# Walking Through Binder Mutations Against a DUF2087 Domain-Containing Protein

The target is a DUF2087 domain-containing protein from Schistocephalus solidus; the sequence shown may be a single domain of it.

Target sequence: MPWVARAALKSRRQHAGKSVVDFQRHLRVLAWQAYPNESLTELEVRILEKFVDGISRPEIRRQFLRDFPSSRKVALDIARREEAIYTACPLVQVSFPSSFGCH

Starting binder sequence: SKKLKKLIKKLKKLLKKLKKLKKKYDDPDIEDEIEEVKDMLKYIRRNPSDEKGQIKMIKEFIQKVKNFIDEIKAQ

Modelled complex:
């Protein structure tokens, strides 16, 4: 069973229509199942790493690479704020930098 | 298991404390912590185990929630 959850965790990415909150929640449960003997600290690091790697919006991922979040919770807070911006202004989702924004 | 039943009871007690704090403070971090506790309870129900590593991780989680509550009360 842990090996099934590990495989699922390895492949898990944020799907279209799934919020960053729901995405991280699913990663959290998968990590707990995949590594039942790891400490909470180790699990939090795994969740953070998979969250950063699997987030769908490349703009958010680039922000994380420039300024890596100090914790899983900080990563979620940043992603939640950025998701609200990008959802409210779909044109920001193109490959251009977010500096064009929604005018 | 008796160890898991004690941990579940403690998590449920913490959940009640968090819900009271949510009423007193308008802080989205409290709601996030409530959801984490609910997820942990669901995880334990779906994956019952007496493995020492799993028990230790759940105890660490409980301590994290207690620390969070203490921090909220201190502000």
């Amino acid at each position: 069973m842990p090996w099934v959850a590990r495989a699922a965790l390895k492949s898990r990415r944020q799907h279209a229509g799934k919020s960053v909150v729901d995405f991280q929640r699913h990663l959290r449960v998968l990590a707990w199942q995949a590594y039942p003997n790891e400490s909470l600290t180790e699990l939090e690091v795994r969740i953070l790493e998979k969250f950063v790697d699997g987030i769908s919006r490349p703009e958010i991922r680039r922000q994380f690479l420039r300024d890596f979040p100090s914790s899983r919770k900080v990563a979620l807070d940043i992603a939640r704020r950025e998701e609200a911006i990008y959802t409210a202004c779909p044109l920001v989702q193109v490959s251009f930098p977010s500096s064009f924004g929604c005018h | 298991s008796k160890k898991l039943k004690k941990l579940i009871k403690k998590l449920k007690k913490l959940l009640k404390k968090l819900k009271k704090l949510k009423k007193k403070y308008d802080d989205p971090d409290i709601e996030d912590e409530i959801e984490e506790v609910k997820d942990m309870l669901k995880y334990i129900r779906r994956n019952p185990s007496d493995e020492k590593g799993q028990i230790k991780m759940i105890k660490e989680f409980i301590q994290k929630v207690k620390n969070f509550i203490d921090e909220i009360k201190a502000q």

The structures here are computer predictions, and each outcome is a score calculated at the predicted interface, not a laboratory measurement.

## Trial 1: N47T

Asn47 sits in the loop between the binder's second and third helices, where it only grazes the target's Gln33. The mutation replaces its amide with threonine's smaller side chain, which carries a hydroxyl and a methyl group.

The variant is predicted to bind more tightly, so N47T is carried forward into the working design. Thr47 now packs against Gln33. Elsewhere, binder Glu35 comes to rest on target Arg25 and binder Phe61 reaches target Trp32, while Glu36 loses a salt bridge with Arg72 and Tyr43 loses a hydrogen bond to the backbone of Trp32. Threonine's methyl group may help it pack, but the changes elsewhere could matter as much.

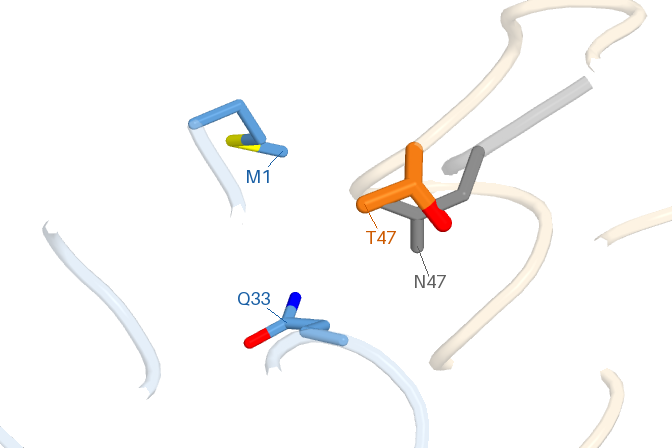
Close-up of N47T, with the old side chain in gray, the new one in orange and target residues Met1 and Gln33 in blue. Here and below, any dashes link polar atoms that lie close in one sampled model; the description keeps to bonds found in a majority of the models.

## Trial 2: Q54K

Gln54 lies near the start of the binder's third helix, in light contact with the target's Pro36. Lysine is longer and brings a positive charge.

With this mutation the binder is predicted to bind much more weakly, and the working design stays as it was. Lys54 touches Pro36 as lightly as glutamine did. The only other noted change is that binder Asp29 now lies close to target Asp77, a pairing of like charges. That seems too little to account for so large a drop, so the contacts leave this result mostly unexplained.

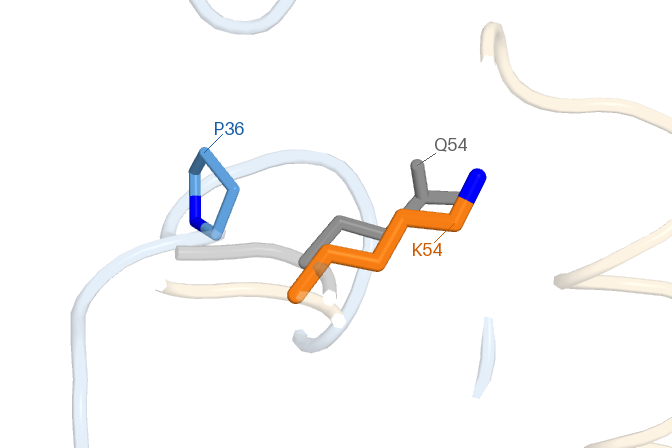
Close-up of Q54K beside the target's Pro36.

## Trial 3: K64N

Lys64, further along the third helix, lays its side chain against the target's Leu40. Asparagine is polar too, but shorter and uncharged.

K64N is predicted to bind more weakly, and it is not kept. Asn64 makes only slight contact with Leu40. Other contacts reshuffle: Asp29 gives up its salt bridge with target Lys73 while Glu33 gains one with the same lysine, and Glu36 trades its packing on Trp32 for a salt bridge with Arg72. Glu35 also comes away from Arg25. A likely reason for the loss is size, since the shorter side chain covers less of Leu40.

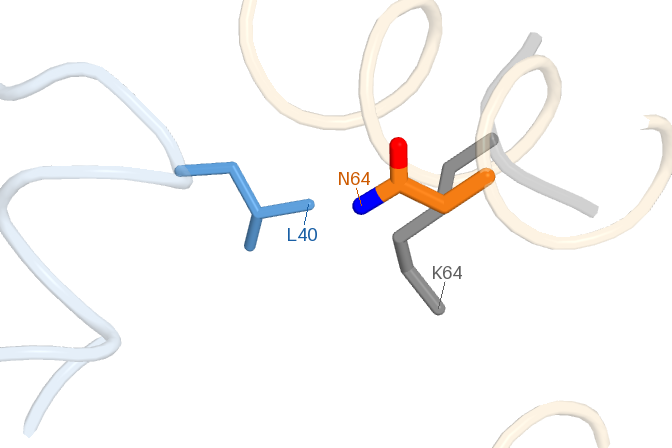
Close-up of K64N beside the target's Leu40.

## Trial 4: M57W

Met57 is on the third helix, with its flexible, greasy side chain against the target's Trp32 and Leu40. Tryptophan is also greasy, but much larger and rigid.

The prediction is much weaker binding, so Met57 remains. The model no longer settles on a trustworthy placement for the binder, which means the contacts of Trp57 cannot be read. Bulk is the probable problem: the site may have no room for so large a ring system.

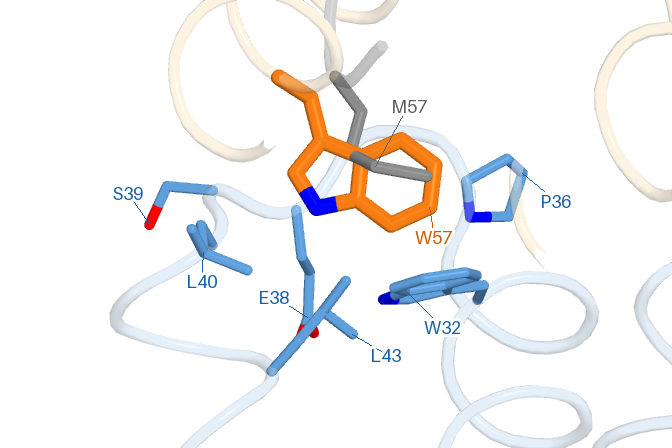
Close-up of M57W, with target residues including Trp32, Pro36, Leu40 and Leu43.

## Trial 5: E35W, E36R and D39M

These three mutations fall together on the binder's second helix. Glu35 packs on the target's Arg25 and forms a salt bridge with it. Glu36 rests on Arg28 and Trp32, with its negative charge close to target Glu44. Asp39 packs on Arg25, Val29 and Trp32, and forms salt bridges with Arg25 and Arg28. The changes put tryptophan at 35, arginine at 36 and methionine at 39.

The triple variant is predicted to bind much more weakly, and the working design is unchanged. Its placement on the target is too uncertain for new contacts to be described. Together the mutations remove three negative charges facing a patch rich in arginine and add a positive one, which probably hurts. The trial cannot say how much each mutation contributes.

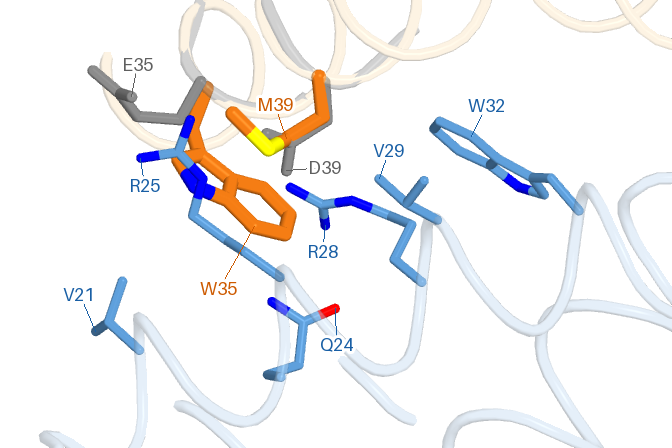
Close-up of D39M and E35W laid onto the earlier design's pose, with target residues including Arg25, Arg28, Val29 and Trp32.

## Trial 6: E36L

Here position 36 changes alone. In the working design Glu36 still packs on the target's Arg28 and Trp32, near the like charge of Glu44. Leucine is of broadly similar size but has no charge and is greasy.

E36L is predicted to bind much more weakly, so glutamate stays. Again the model gives no reliable docking, and the fate of Leu36 is unknown. One possible reason is that a sizeable greasy side chain is poorly suited to a spot bordered by charged Arg28 and Glu44.

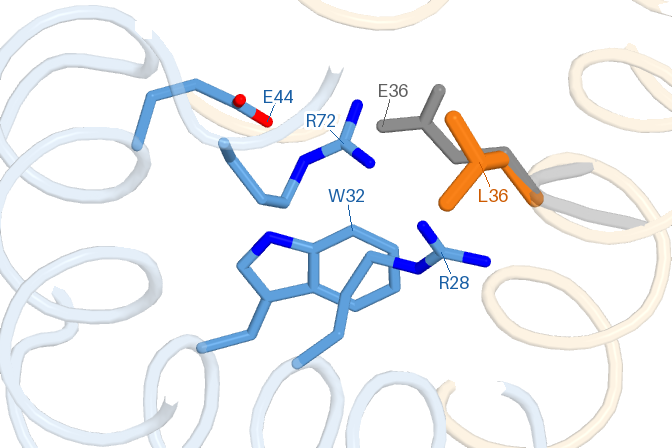
Close-up of E36L laid onto the earlier design's pose, with target residues Arg28, Trp32, Glu44 and Arg72.

## Trial 7: Y43F, G53K and K73E

Tyr43, on the second helix, packs on the target's Trp32 and Gln33. Gly53, at the start of the third helix, brushes Pro36 and Asn37. The binder's own Lys73, near the end of its chain, has no steady contact with the target. The mutations remove tyrosine's hydroxyl, give position 53 a long charged side chain, and reverse the charge at binder position 73.

This combination is predicted to bind more weakly, and none of it is carried forward. Phe43 keeps the packing on Trp32 and Gln33, and Lys53 now packs on Asn37, while Glu73 still touches nothing steadily. Glu36 gains a salt bridge with target Arg72 but leaves Trp32, and Asp29 moves close to Asp77. The local contacts look intact or improved, so they do not explain the loss, and the three mutations cannot be separated here.

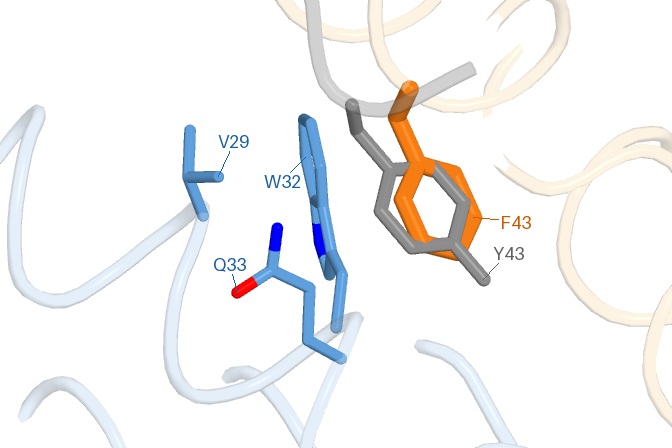
Close-up of Y43F, with target residues Val29, Trp32 and Gln33.

## Trial 8: E35N

Glu35 packs on the target's Arg25 and holds it in a salt bridge. Asparagine is shorter and neutral, though still polar.

The variant is predicted to bind more tightly, and E35N joins N47T in the working design. Asn35 still packs on Arg25, now with a hydrogen bond in place of the salt bridge. Nearby, Glu36 gains a salt bridge with Arg72 and loses its packing on Trp32, and Asp29 comes close to Asp77. A neutral polar group can evidently still pair with arginine in the model, but the contacts do not show why it should do better than glutamate.

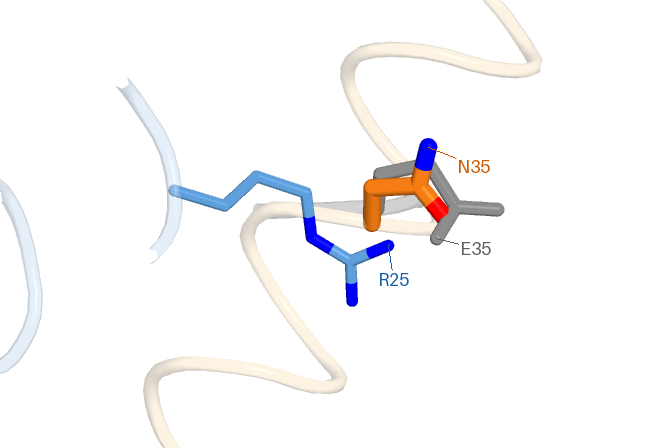
Close-up of E35N beside the target's Arg25.

## Trial 9: D39W

Asp39 is again the residue in question, this time alone. It packs on the target's Arg25, Val29 and Trp32 and forms salt bridges with Arg25 and Arg28. Tryptophan swaps a small negative side chain for a large, neutral aromatic one.

D39W is predicted to bind much more weakly, and Asp39 is retained. No dependable pose emerges, so the new contacts are unknown. The likely reason is the loss of the charge that pairs with two arginines, perhaps made worse by tryptophan's bulk.

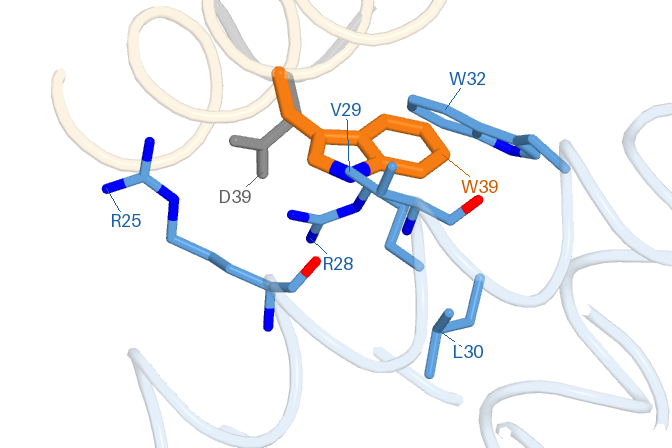
Close-up of D39W laid onto the earlier design's pose, with target residues including Arg25, Arg28, Val29 and Trp32.

## Trial 10: K5R

Lys5 belongs to the binder's first helix and has no steady contact with the target. Arginine keeps the positive charge.

The predicted binding is about the same, and the working design keeps lysine. Arg5 does not reach the target either. A like-for-like charge swap away from the interface would be expected to matter little.

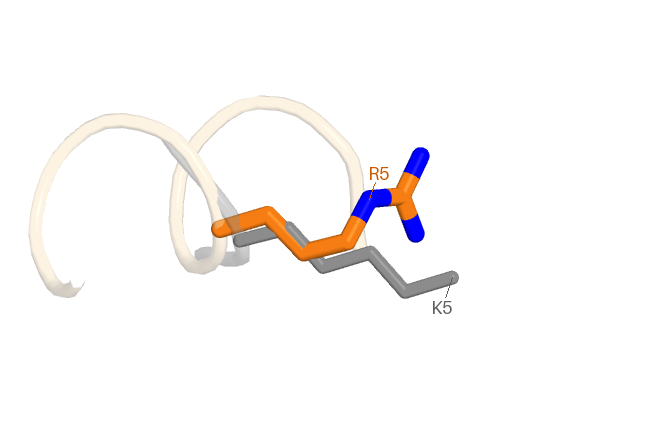
Close-up of K5R, where no target residue is near enough to be drawn.

## Trial 11: D32R

Asp32, on the second helix, forms salt bridges with the target's Lys73 and Arg80, though it also sits near the like charge of Asp77. Arginine reverses its charge and adds length.

The mutation is predicted to make binding much weaker, so Asp32 stays. The model cannot place this variant with confidence. Charge offers a simple explanation: a positive side chain here would face Lys73 and Arg80 and repel them.

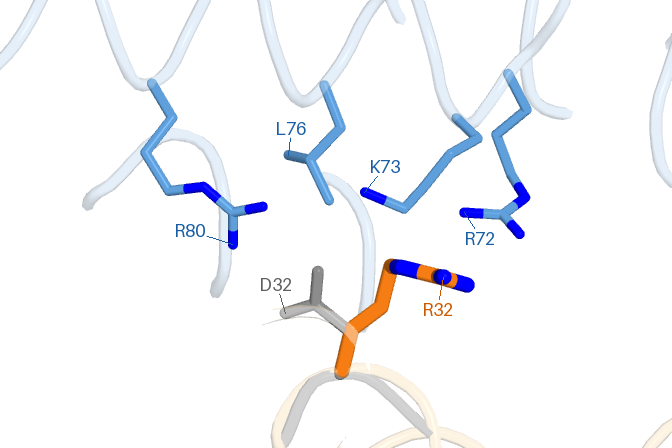
Close-up of D32R laid onto the earlier design's pose, with target residues Arg72, Lys73, Leu76 and Arg80.

## Trial 12: D29W

Asp29, near the start of the second helix, forms a salt bridge with the target's Lys73 and lies close to Asp77. Tryptophan removes the charge and adds a broad aromatic surface.

D29W is predicted to bind much more weakly, and it is set aside. Trp29 does find contacts, packing on Lys73 and Asp77. Around it, Glu33 picks up a salt bridge with Lys73, and Asp32 exchanges its salt bridge with Arg80 for one with Arg72, while Asn35 loses its hydrogen bond to Arg25. A large greasy ring is probably a poor match for two charged neighbors, even when it touches both.

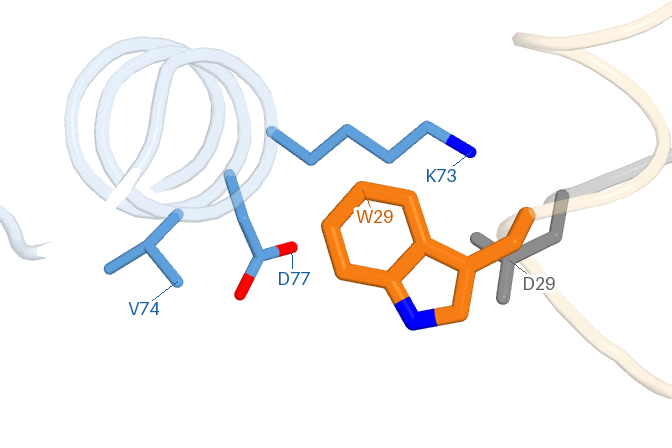
Close-up of D29W, with target residues Lys73, Val74 and Asp77.

## Trial 13: F61A

Phe61, on the third helix, packs on the target's Trp32 and Leu40. Alanine cuts the aromatic ring away.

The variant is predicted to bind about as tightly as before, and Phe61 is kept. Ala61 barely reaches Leu40, and the whole pose shifts. Asp32 now forms salt bridges with Arg28 and Arg72 but loses the one with Arg80; Glu33 gains one with Lys73 as Asp29 loses its own. These new charge pairs may offset the lost packing, though the shift makes that hard to judge.

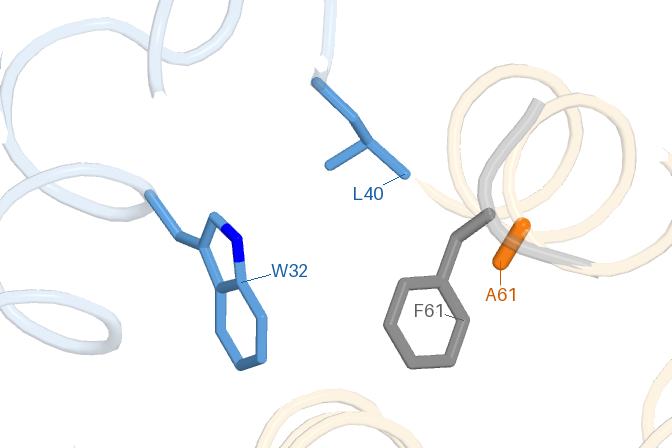
Close-up of F61A, with target residues Trp32 and Leu40.

## Trial 14: Y43F, D50I and G53K

Two mutations return from trial 7, now with D50I instead of K73E. Tyr43 packs on the target's Trp32 and Gln33, Gly53 lightly touches Pro36 and Asn37, and Asp50, in the loop, has no steady contact.

This combination is predicted to bind more tightly, and all three mutations enter the working design. Phe43 keeps its packing, Lys53 packs on Asn37, and Ile50 still touches nothing steadily. Nearby, Glu51 now packs on Pro36, as does Gln54, whose side chain also hydrogen-bonds to the backbone of Trp32. These added loop-side contacts plausibly help, but no single mutation can take the credit. The contrast with trial 7 casts some suspicion on K73E, yet D50I and the E35N background differ as well.

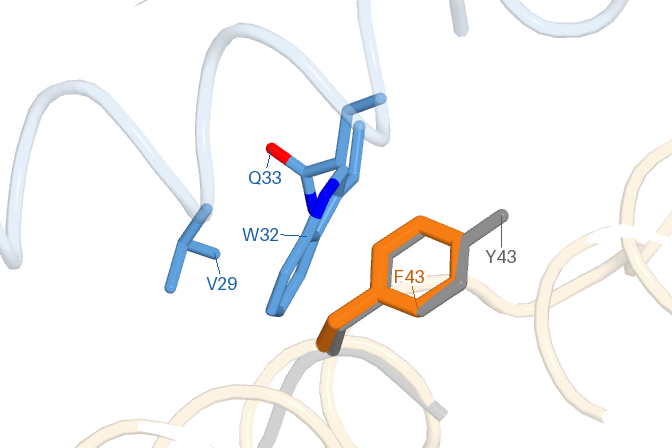
Close-up of Y43F in this combination, with target residues Val29, Trp32 and Gln33.

## Trial 15: E36A

Glu36 now packs on the target's Arg28 and forms a salt bridge with Arg72, with Glu44's like charge still close. Alanine removes nearly all of that side chain.

Predicted binding is essentially unchanged, and glutamate is kept. Ala36 only skims Arg28 and Trp32. Losing the salt bridge also removes the repulsion from Glu44, so the two effects may roughly cancel.

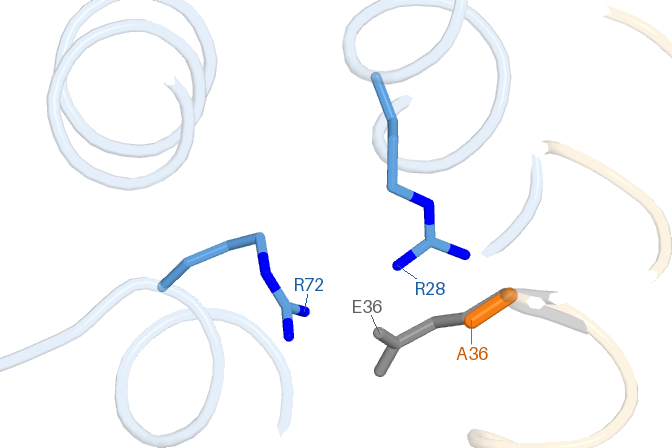
Close-up of E36A, with target residues Arg28 and Arg72.

## Trial 16: E36S

The same glutamate, with the same contacts to Arg28, Arg72 and Glu44, is replaced by serine, which is small like alanine but polar.

Once more the prediction shows no real difference, and the working design stands. Ser36 has only faint contact with Arg28 and Trp32. As with alanine, a lost attraction and a lost repulsion may balance out.

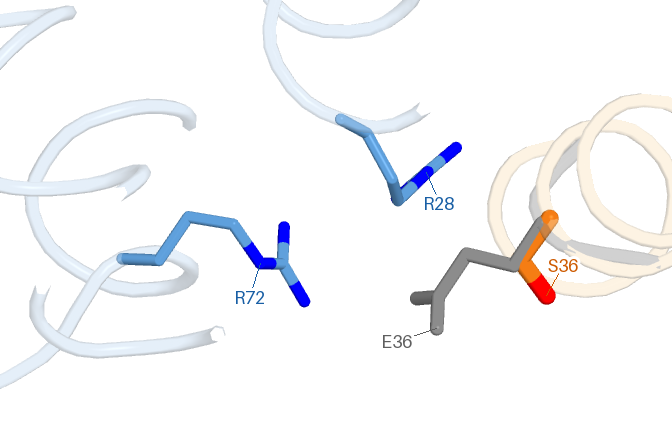
Close-up of E36S, with target residues Arg28 and Arg72.

## The final design

The best design overall is the one that emerges from trial 14, carrying E35N, Y43F, N47T, D50I and G53K. It is predicted to bind much more tightly than the starting design.

Final binder sequence: SKKLKKLIKKLKKLLKKLKKLKKKYDDPDIEDEINEVKDMLKFIRRTPSIEKKQIKMIKEFIQKVKNFIDEIKAQ

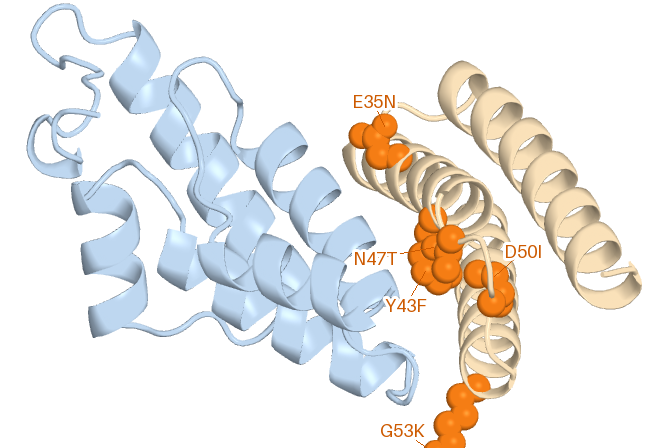
The whole final complex, with the target in pale blue, the binder in pale orange and the side chains that differ from the start as orange spheres.

## What this target wants from a binder

The predictions favor a second helix that presents acidic and polar side chains to the target's charged surface. Asp39 answers Arg25 and Arg28, Asp32 answers Arg80, and Asp29 answers Lys73. Tryptophan at 29 or 39 and arginine at 32 are each predicted to cost a great deal. Position 35 favors asparagine over glutamate against Arg25. Position 36 is more forgiving: glutamate, alanine and serine score alike, but leucine, tried in an earlier working design, does far worse.

The target's greasy surface, formed by Trp32, Leu40 and Leu43, calls for side chains that fit it. Met57 touches all three, and tryptophan is a poor substitute there. Position 43 packs on Trp32 and Gln33 as either tyrosine or phenylalanine, though phenylalanine was tested only in combinations. Lys64 is favored over the shorter asparagine on Leu40. Phe61 packs well in the model, yet alanine scores about the same, so it looks less essential than its contacts suggest.

Around the loop, threonine at 47 is favored beside Gln33, and Gln54 is strongly favored over lysine. Lysine at 53 and isoleucine at 50 belong to a successful combination, so their separate value is unknown.

What to avoid, then, is large aromatic rings at 29, 39 and 57, a positive charge at 32, and a bulky greasy side chain at 36. A broader caution is that new contacts alone do not guarantee a better prediction: Trp29 gains packing and still loses badly.